# Designing a minibinder against a bacterial DUF985 protein

The target is a bacterial DUF985 domain-containing protein. Its site combines strands, loops and a short helical stretch, with a mixture of aromatic, aliphatic and polar side chains. The binder is a 67-residue minibinder whose first and third helices face this surface.

Target sequence: MPNEISANTIIKQLKLEPHLEGGYFCRSFTSPHTIADRPAMSAIYYLLTKEQPLGTLHRNRSDILHFWQHGSPVNYTLVSPTGIIENIVMGPDLMAGQQLQMLVPGGYWKASELLNGDHGLISEAVCPGFDFSDHELADVTQIQRDYPQHWDALSRLIST

Starting binder: STRSRAKQILHDILREFAKLERGGEERTFEEFRRAALEAAKDDPGLFAAVEDLLELYEGAFRSYLGK

Co-folded model of the target and the binder:
Amino acid sequence: MPNEISANTIIKQLKLEPHLEGGYFCRSFTSPHTIADRPAMSAIYYLLTKEQPLGTLHRNRSDILHFWQHGSPVNYTLVSPTGIIENIVMGPDLMAGQQLQMLVPGGYWKASELLNGDHGLISEAVCPGFDFSDHELADVTQIQRDYPQHWDALSRLIST
Amino acid sequence: STRSRAKQILHDILREFAKLERGGEERTFEEFRRAALEAAKDDPGLFAAVEDLLELYEGAFRSYLGK
Repeated sequence: MPNEISANTIIKQLKLEPHLEGGYFCRSFTSPHTIADRPAMSAIYYLLTKEQPLGTLHRNRSDILHFWQHGSPVNYTLVSPTGIIENIVMGPDLMAGQQLQMLVPGGYWKASELLNGDHGLISEAVCPGFDFSDHELADVTQIQRDYPQHWDALSRLIST
Repeated sequence: STRSRAKQILHDILREFAKLERGGEERTFEEFRRAALEAAKDDPGLFAAVEDLLELYEGAFRSYLGK
């Protein structure tokens, strides 16, 4: 008895597009209000699938509040500007310590992974609203230089 | 890898285009595409990779440019 929506159906229904960092996304909202000449906030859907299971390591200057929506849990690796690494699982199993909401403060590196299941669906609210000039995709040289103590954990998360 | 280099070229150009747009200069996807291919013009493998990524991610690039 199918009672779960598939990754392909989600992609079609939400009109998701491949994301350069991995996974699929669609910008669902950009506020017409501004703060300091930026949209006050923006939002996306973000989807990981079996075919696109890794959102590769990147950072943004804005704060981004993540909301787990549907599917399987999604594993996050976060790195603070001072080099503190955190591993957080977003998902519905509160008794296992999974989180339904997670703030990634501006300046944190972030990667996301779907380890099991068909898909993991996240919404992200970005404040101030998204502008690509705030976005930085990790490269090998930068991570080796800035976080050599975490290289074993981070190297597999860098975009290739 | 050639694909990784192509991604970084596209990312870097897109970042610069976003900075120009915040400064009041509107940039189109066609201008972005032209700049990206120009950056790869002397390396046929890289040029092909950039072409492939531009085609695959056209919708995403248009969304990133905010137009």

All structures and outcomes here are computed predictions, plausible but not verified by measurement. Each design is compared with the baseline, the best binder so far, and its mutations carry forward only if it becomes the new baseline.

## The two contact helices

Problem: Does the R15→L, Y64→E design weaken or strengthen association with the target?

Solution: It is predicted to weaken it greatly. In the baseline, binder R15 lies against target F132 and hydrogen-bonds to the H135 backbone, while binder Y64 touches target H19, F25 and F132. The mutant has no reliable modelled placement. Putting a charge among those rings may be costly, but either mutation could be responsible.

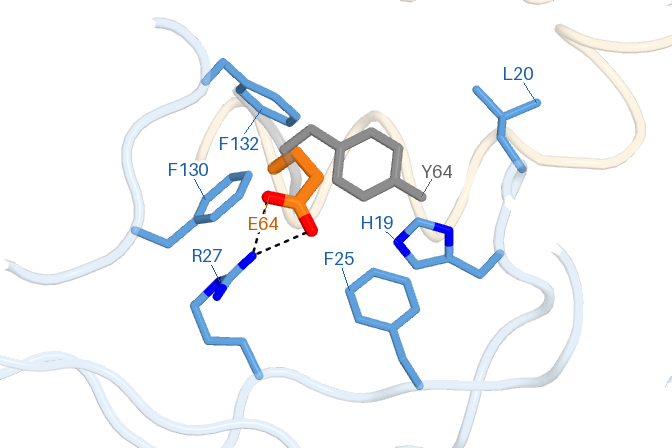
Y64→E near target H19, F25 and F132, with the old side chain gray, the new one orange and target residues blue. These views use one predicted model apiece and draw its polar contacts as dashes; a bond that most other predictions lack is treated as absent in the text.

Problem: What do L14→M and S63→T do to affinity for the target?

Solution: They raise predicted affinity, and this design becomes the baseline. Binder M14 meets target F132, as leucine does. Binder T63 keeps the contact with target F25 and the backbone hydrogen bond to R27, trading serine's side-chain bond for packing against R27. Binder H11 also gains target L20. Threonine's extra methyl may improve the fit, though methionine could contribute too.

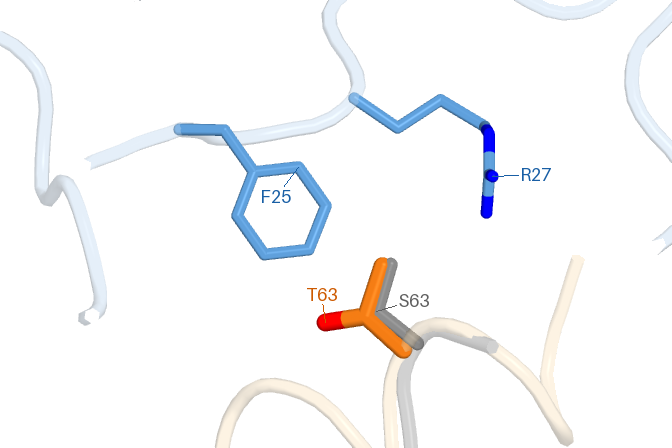
S63→T beside target F25 and R27.

## Around target S133 and R27

Problem: What happens to binding when the binder carries R15→K and K67→Q?

Solution: Predicted binding stays about level, so the baseline stands. Binder K15 preserves arginine's contact with target F132 and its bond to the H135 backbone, while a bond to S133 becomes simple contact. Another long, positive side chain seems adequate here. Binder K67 only grazes target R27 and T30, and glutamine makes no lasting contact.

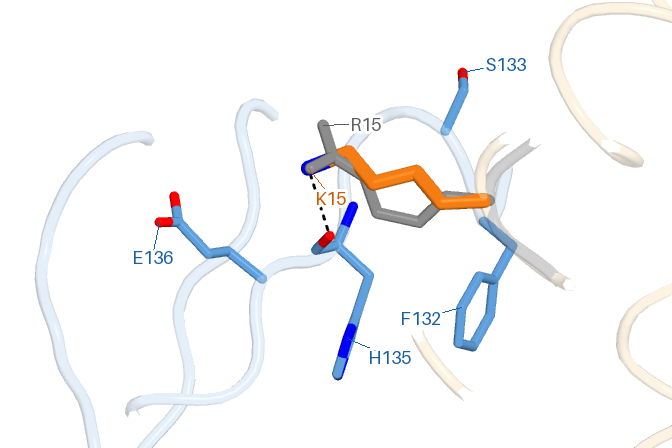
R15→K beside target F132, S133 and H135.

Problem: Could T2→N and K67→P boost the binder's hold on the target?

Solution: No, modelled binding stays about level, and neither is kept. Binder position 2 makes no lasting contact with either side chain, and proline at the binder's end merely brushes target T30. Both positions appear peripheral.

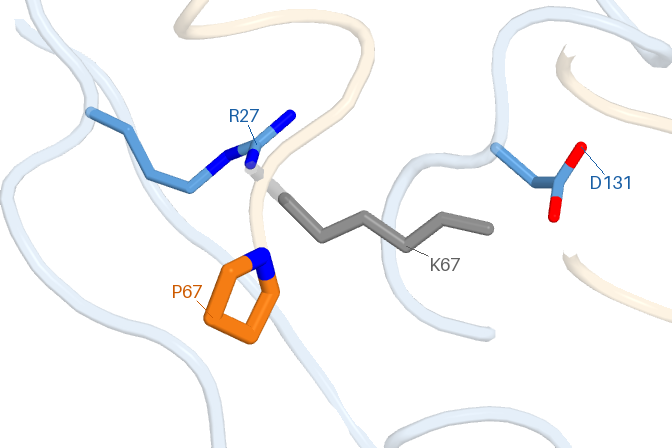
K67→P with target R27 and D131.

Problem: If the binder carries T63→V and K67→Y, does binding get stronger?

Solution: No, it is predicted to weaken. Binder V63 retains threonine's contacts with target F25 and R27, and Y67 finds no steady partner. Binder H11 loses target L20, while binder K19 gains target S133. Valine resembles threonine in shape but lacks its hydroxyl; the contacts do not clearly explain the decline.

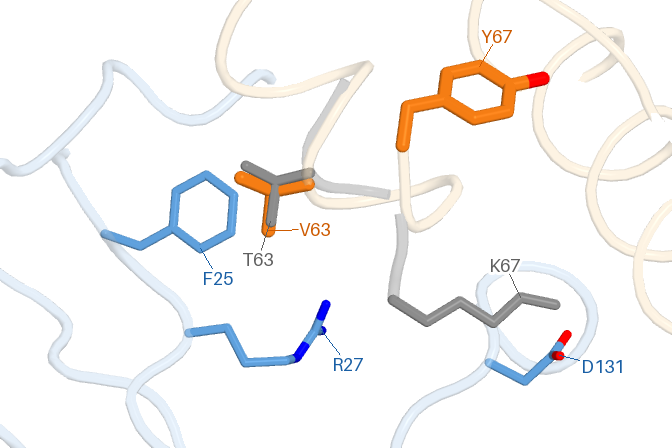
T63→V and K67→Y with target F25, R27 and D131.

Problem: Will A18→T and R22→Y let the binder engage the target more strongly?

Solution: No, less strongly, by prediction. Binder T18 still touches target F132 and exchanges alanine's packing against S133 for a bond to its backbone. Binder R22 reaches target R38 and D131, whereas tyrosine holds neither. That loss may matter, as may the branched threonine, which suits helices less well than alanine.

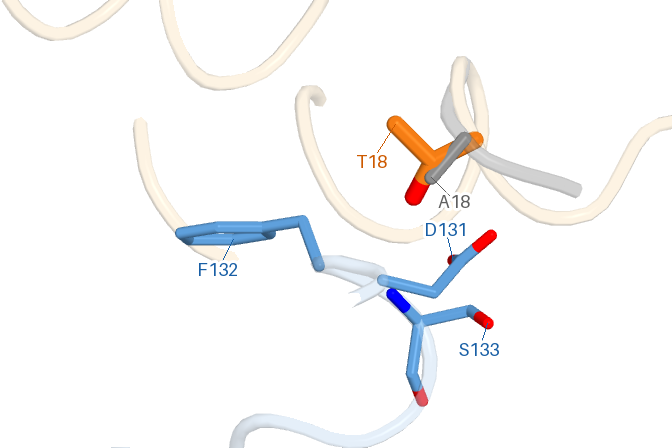
A18→T beside target D131, F132 and S133.

## Around target L20 and F25

Problem: Does the E21→K, A60→L design weaken or strengthen association with the target?

Solution: It strengthens the predicted association and becomes the baseline. Binder A60 reaches only target F25, but leucine spans H19, L20 and F25. Binder K7 gains a bond to the target L20 backbone, although binder H11, T63 and Y64 each lose a hydrogen bond. Fuller nonpolar packing is a plausible cause. Binder position 21 makes no steady contact, but its charge reversal could also contribute.

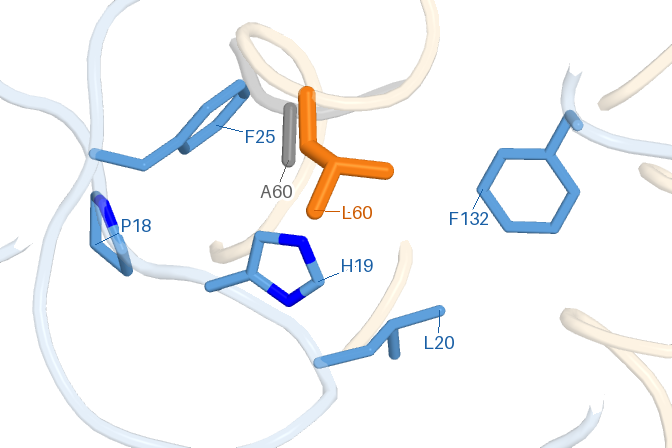
A60→L among target H19, L20 and F25.

Problem: What do H11→S and E31→D do to affinity?

Solution: They reduce computed affinity. Binder H11 nestles among target L20, F132, H135, E136 and L137 and hydrogen-bonds to H135. The small serine reaches only L137. Binder position 31, on the second helix, stays off the interface, so the missing ring is the likelier cause.

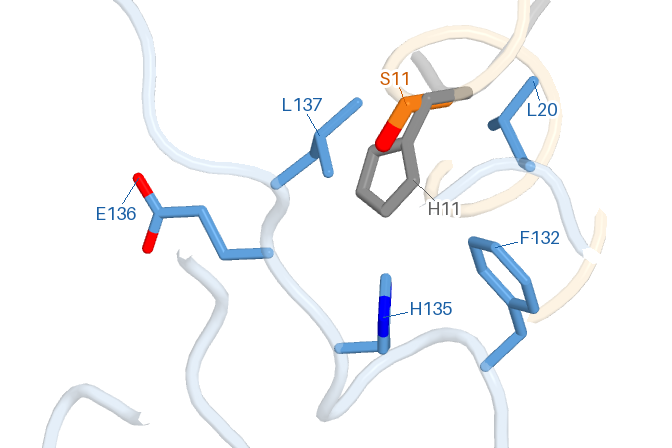
H11→S among target L20, F132, H135 and L137.

Problem: What happens to binding when H11→S is paired with T63→S?

Solution: Binding is expected to deteriorate. Binder S11 again retains only target L137. Binder position 63 loses target F25, as does the neighbouring Y64, and new hydrogen bonds from binder Y57 and Y64 to target H19 apparently fail to compensate. The shared H11→S points toward histidine's importance without isolating it.

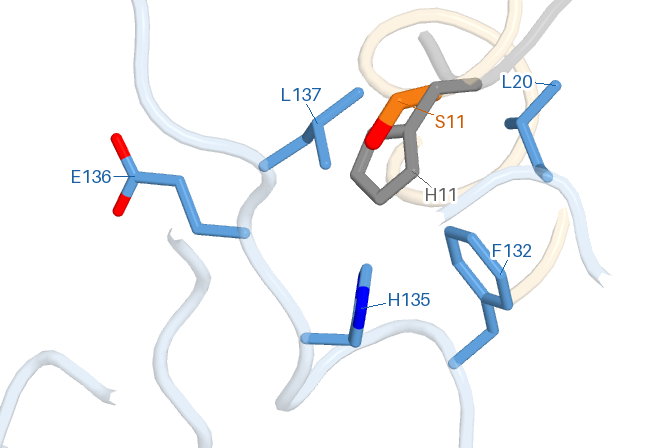
H11→S with target F132, H135, E136 and L137.

Problem: Could Y57→L and L60→I boost binding?

Solution: No, predicted binding falls sharply. Binder Y57 covers target P18, H19 and L20, while leucine there touches only L20. At binder position 60, isoleucine keeps target H19 and F25 but loses L20. Both replacements are hydrophobic, which suggests that this patch needs reach and shape as well as nonpolar character.

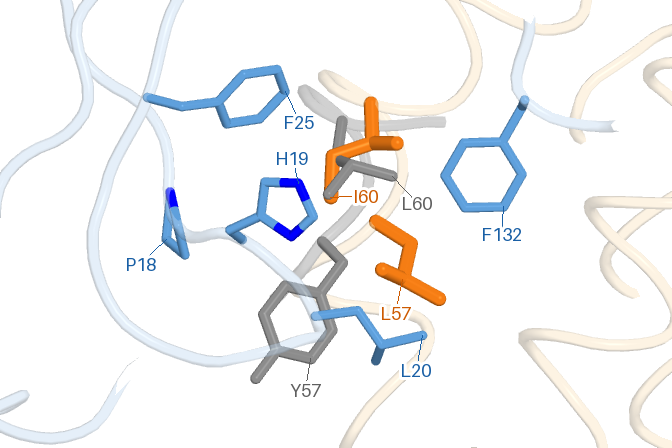
Y57→L and L60→I against target P18, H19, L20 and F25.

## Around target D131 and F132

Problem: If the binder carries M14→Y and Y64→Q, does binding get stronger?

Solution: No, modelled binding weakens. Binder position 14 still meets target F132. Binder Y64 now lies among target F25, R27, F130 and F132; glutamine keeps only F132 of these, while bonding to D131 and the F132 backbone. Polar bonds may be poor compensation for a ring among aromatic neighbours, though the bulkier Y14 could share the blame.

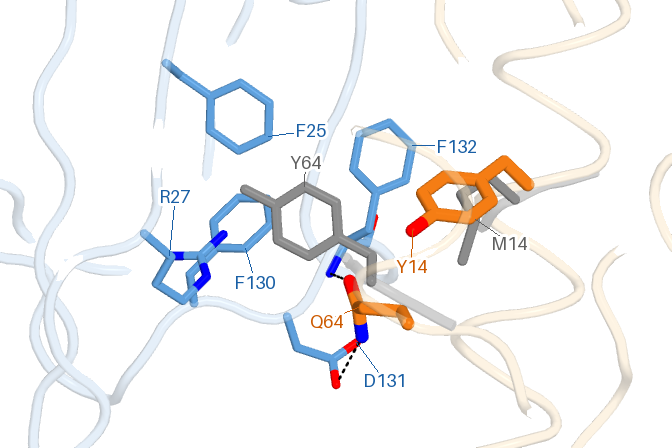
Y64→Q and M14→Y with target F25, F130, D131 and F132.

Problem: Will R15→L and R22→V let the binder engage more strongly?

Solution: No, the prediction is weaker engagement. Binder L15 still touches target F132 and S133, but cannot make arginine's bonds to the S133 and H135 backbones. In this baseline, binder R22 forms salt bridges with target D37 and D131 and bonds to S133, despite the nearby positive R38. Valine just skims D131. Losing these polar links probably accounts for the decline.

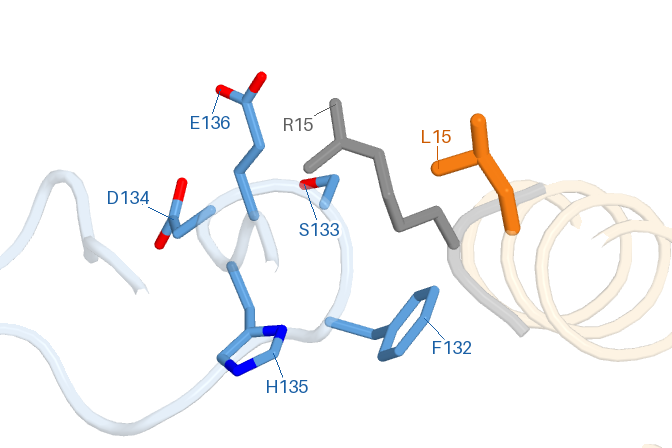
R15→L beside target F132, S133 and H135.

## Along the helices near target L20

Problem: Does the L10→Q, A36→S design weaken or strengthen association?

Solution: It greatly weakens the predicted association. Neither binder position has a steady target contact before or after, yet binder R15 and K19 lose packing against target S133, and binder R22 against target R38. The polar replacements may disturb the binder's own core, though the contacts cannot establish this.

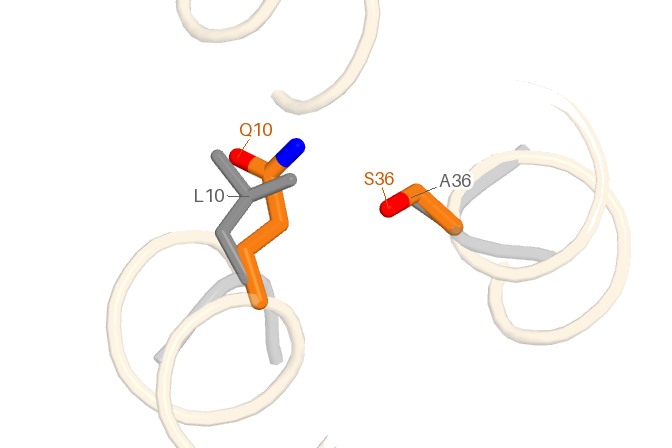
L10→Q and A36→S, with no target residue close enough to draw.

Problem: What do K7→T and A18→R do to affinity?

Solution: They reduce predicted affinity severely, leaving no dependable bound arrangement. Baseline binder K7 hydrogen-bonds to target S159 and the L20 and T160 backbones, a span threonine is probably too short to cover. Binder A18 sits against target F132 and S133, where arginine may not fit. Either change could suffice.

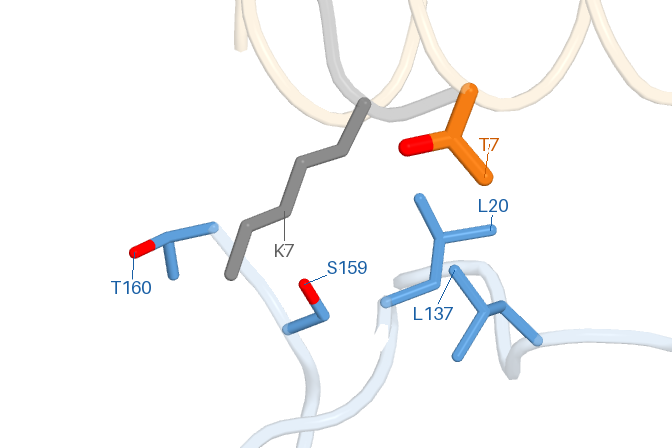
K7→T near target L20, S159 and T160.

Problem: What happens to binding with H11→W and L60→W?

Solution: Modelled binding deteriorates greatly. Binder W11 gains target E21 but loses E136 and the hydrogen bond to H135. Binder W60 keeps leucine's partners, adding target F132 and a bond to H19. Meanwhile, binder R3, K7 and R15 each lose an interaction. The large rings may wedge the surfaces apart despite their added local contacts.

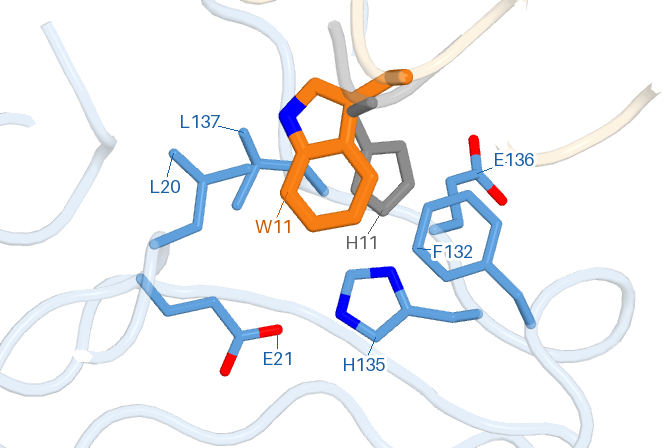
H11→W among target L20, E21, F132 and H135.

Problem: Could K7→W and L56→A boost binding?

Solution: No, predicted binding drops steeply, and the binder's placement becomes uncertain. Tryptophan is unlikely to reproduce binder K7's hydrogen bonds, and alanine probably falls short of target P18, which binder L56 touches. Both designs that replace K7 fare similarly, hinting that lysine matters, although each carries another mutation.

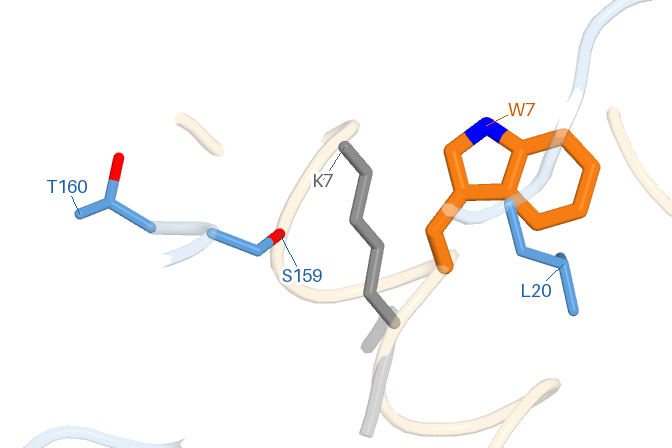
K7→W near target L20, S159 and T160.

Problem: If the binder carries G59→A and F61→Y, does binding get stronger?

Solution: No, it is predicted to weaken greatly. Binder position 59 only grazes target E17 either way. Binder F61 rests on target L20, but tyrosine loses that contact. Binder Y57 also lets go of target P18 and H19, and binder K7 loses its bond to L20. The added hydroxyl or methyl may shift the third helix.

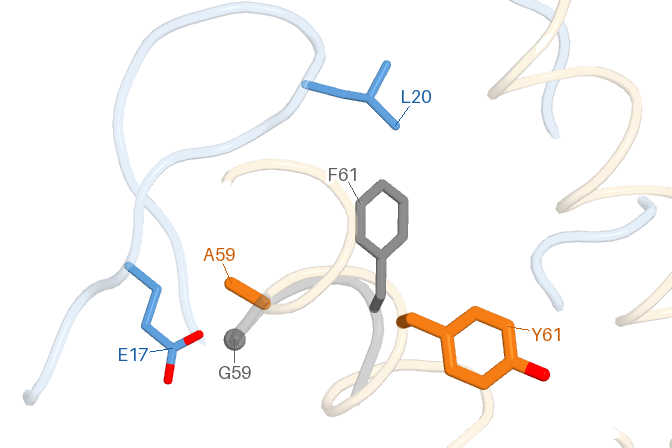
G59→A and F61→Y near target E17 and L20.

## The whole interface

The best design carries L14→M, E21→K, A60→L and S63→T. It is predicted to bind far better than the starting binder, with a confidently modelled interface.

Final binder: STRSRAKQILHDIMREFAKLKRGGEERTFEEFRRAALEAAKDDPGLFAAVEDLLELYEGLFRTYLGK

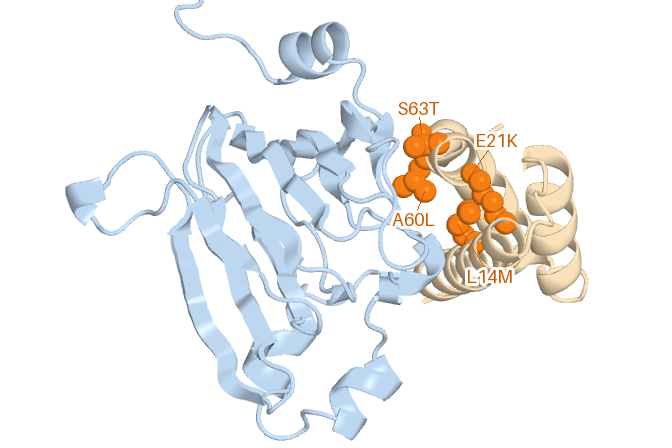
The final complex, with the target pale blue, the binder pale orange and side chains that differ from the start as orange spheres.

Because the mutations come in pairs, preferences at single positions remain inferences. On the binder's first helix, the predictions favor histidine at 11, combining broad packing with a bond to target H135, and methionine at 14 with a small alanine at 18 against target F132. They also favor long, positive hydrogen-bond donors: lysine at 7, arginine or lysine at 15, and arginine at 22 near target D37 and D131.

On the third helix, they favor a closely fitted nonpolar face. Binder L56, Y57, L60 and F61 cover target P18 through L20, binder T63 meets target F25, and the aromatic Y64 joins the target's phenylalanines. Binder positions 2 and 67 appear more tolerant.

The predictions argue against shortening the hydrogen-bonding side chains, exchanging Y64 for glutamine or glutamate, placing tryptophans at 11 and 60 together, and making the binder's L10 and A36 polar.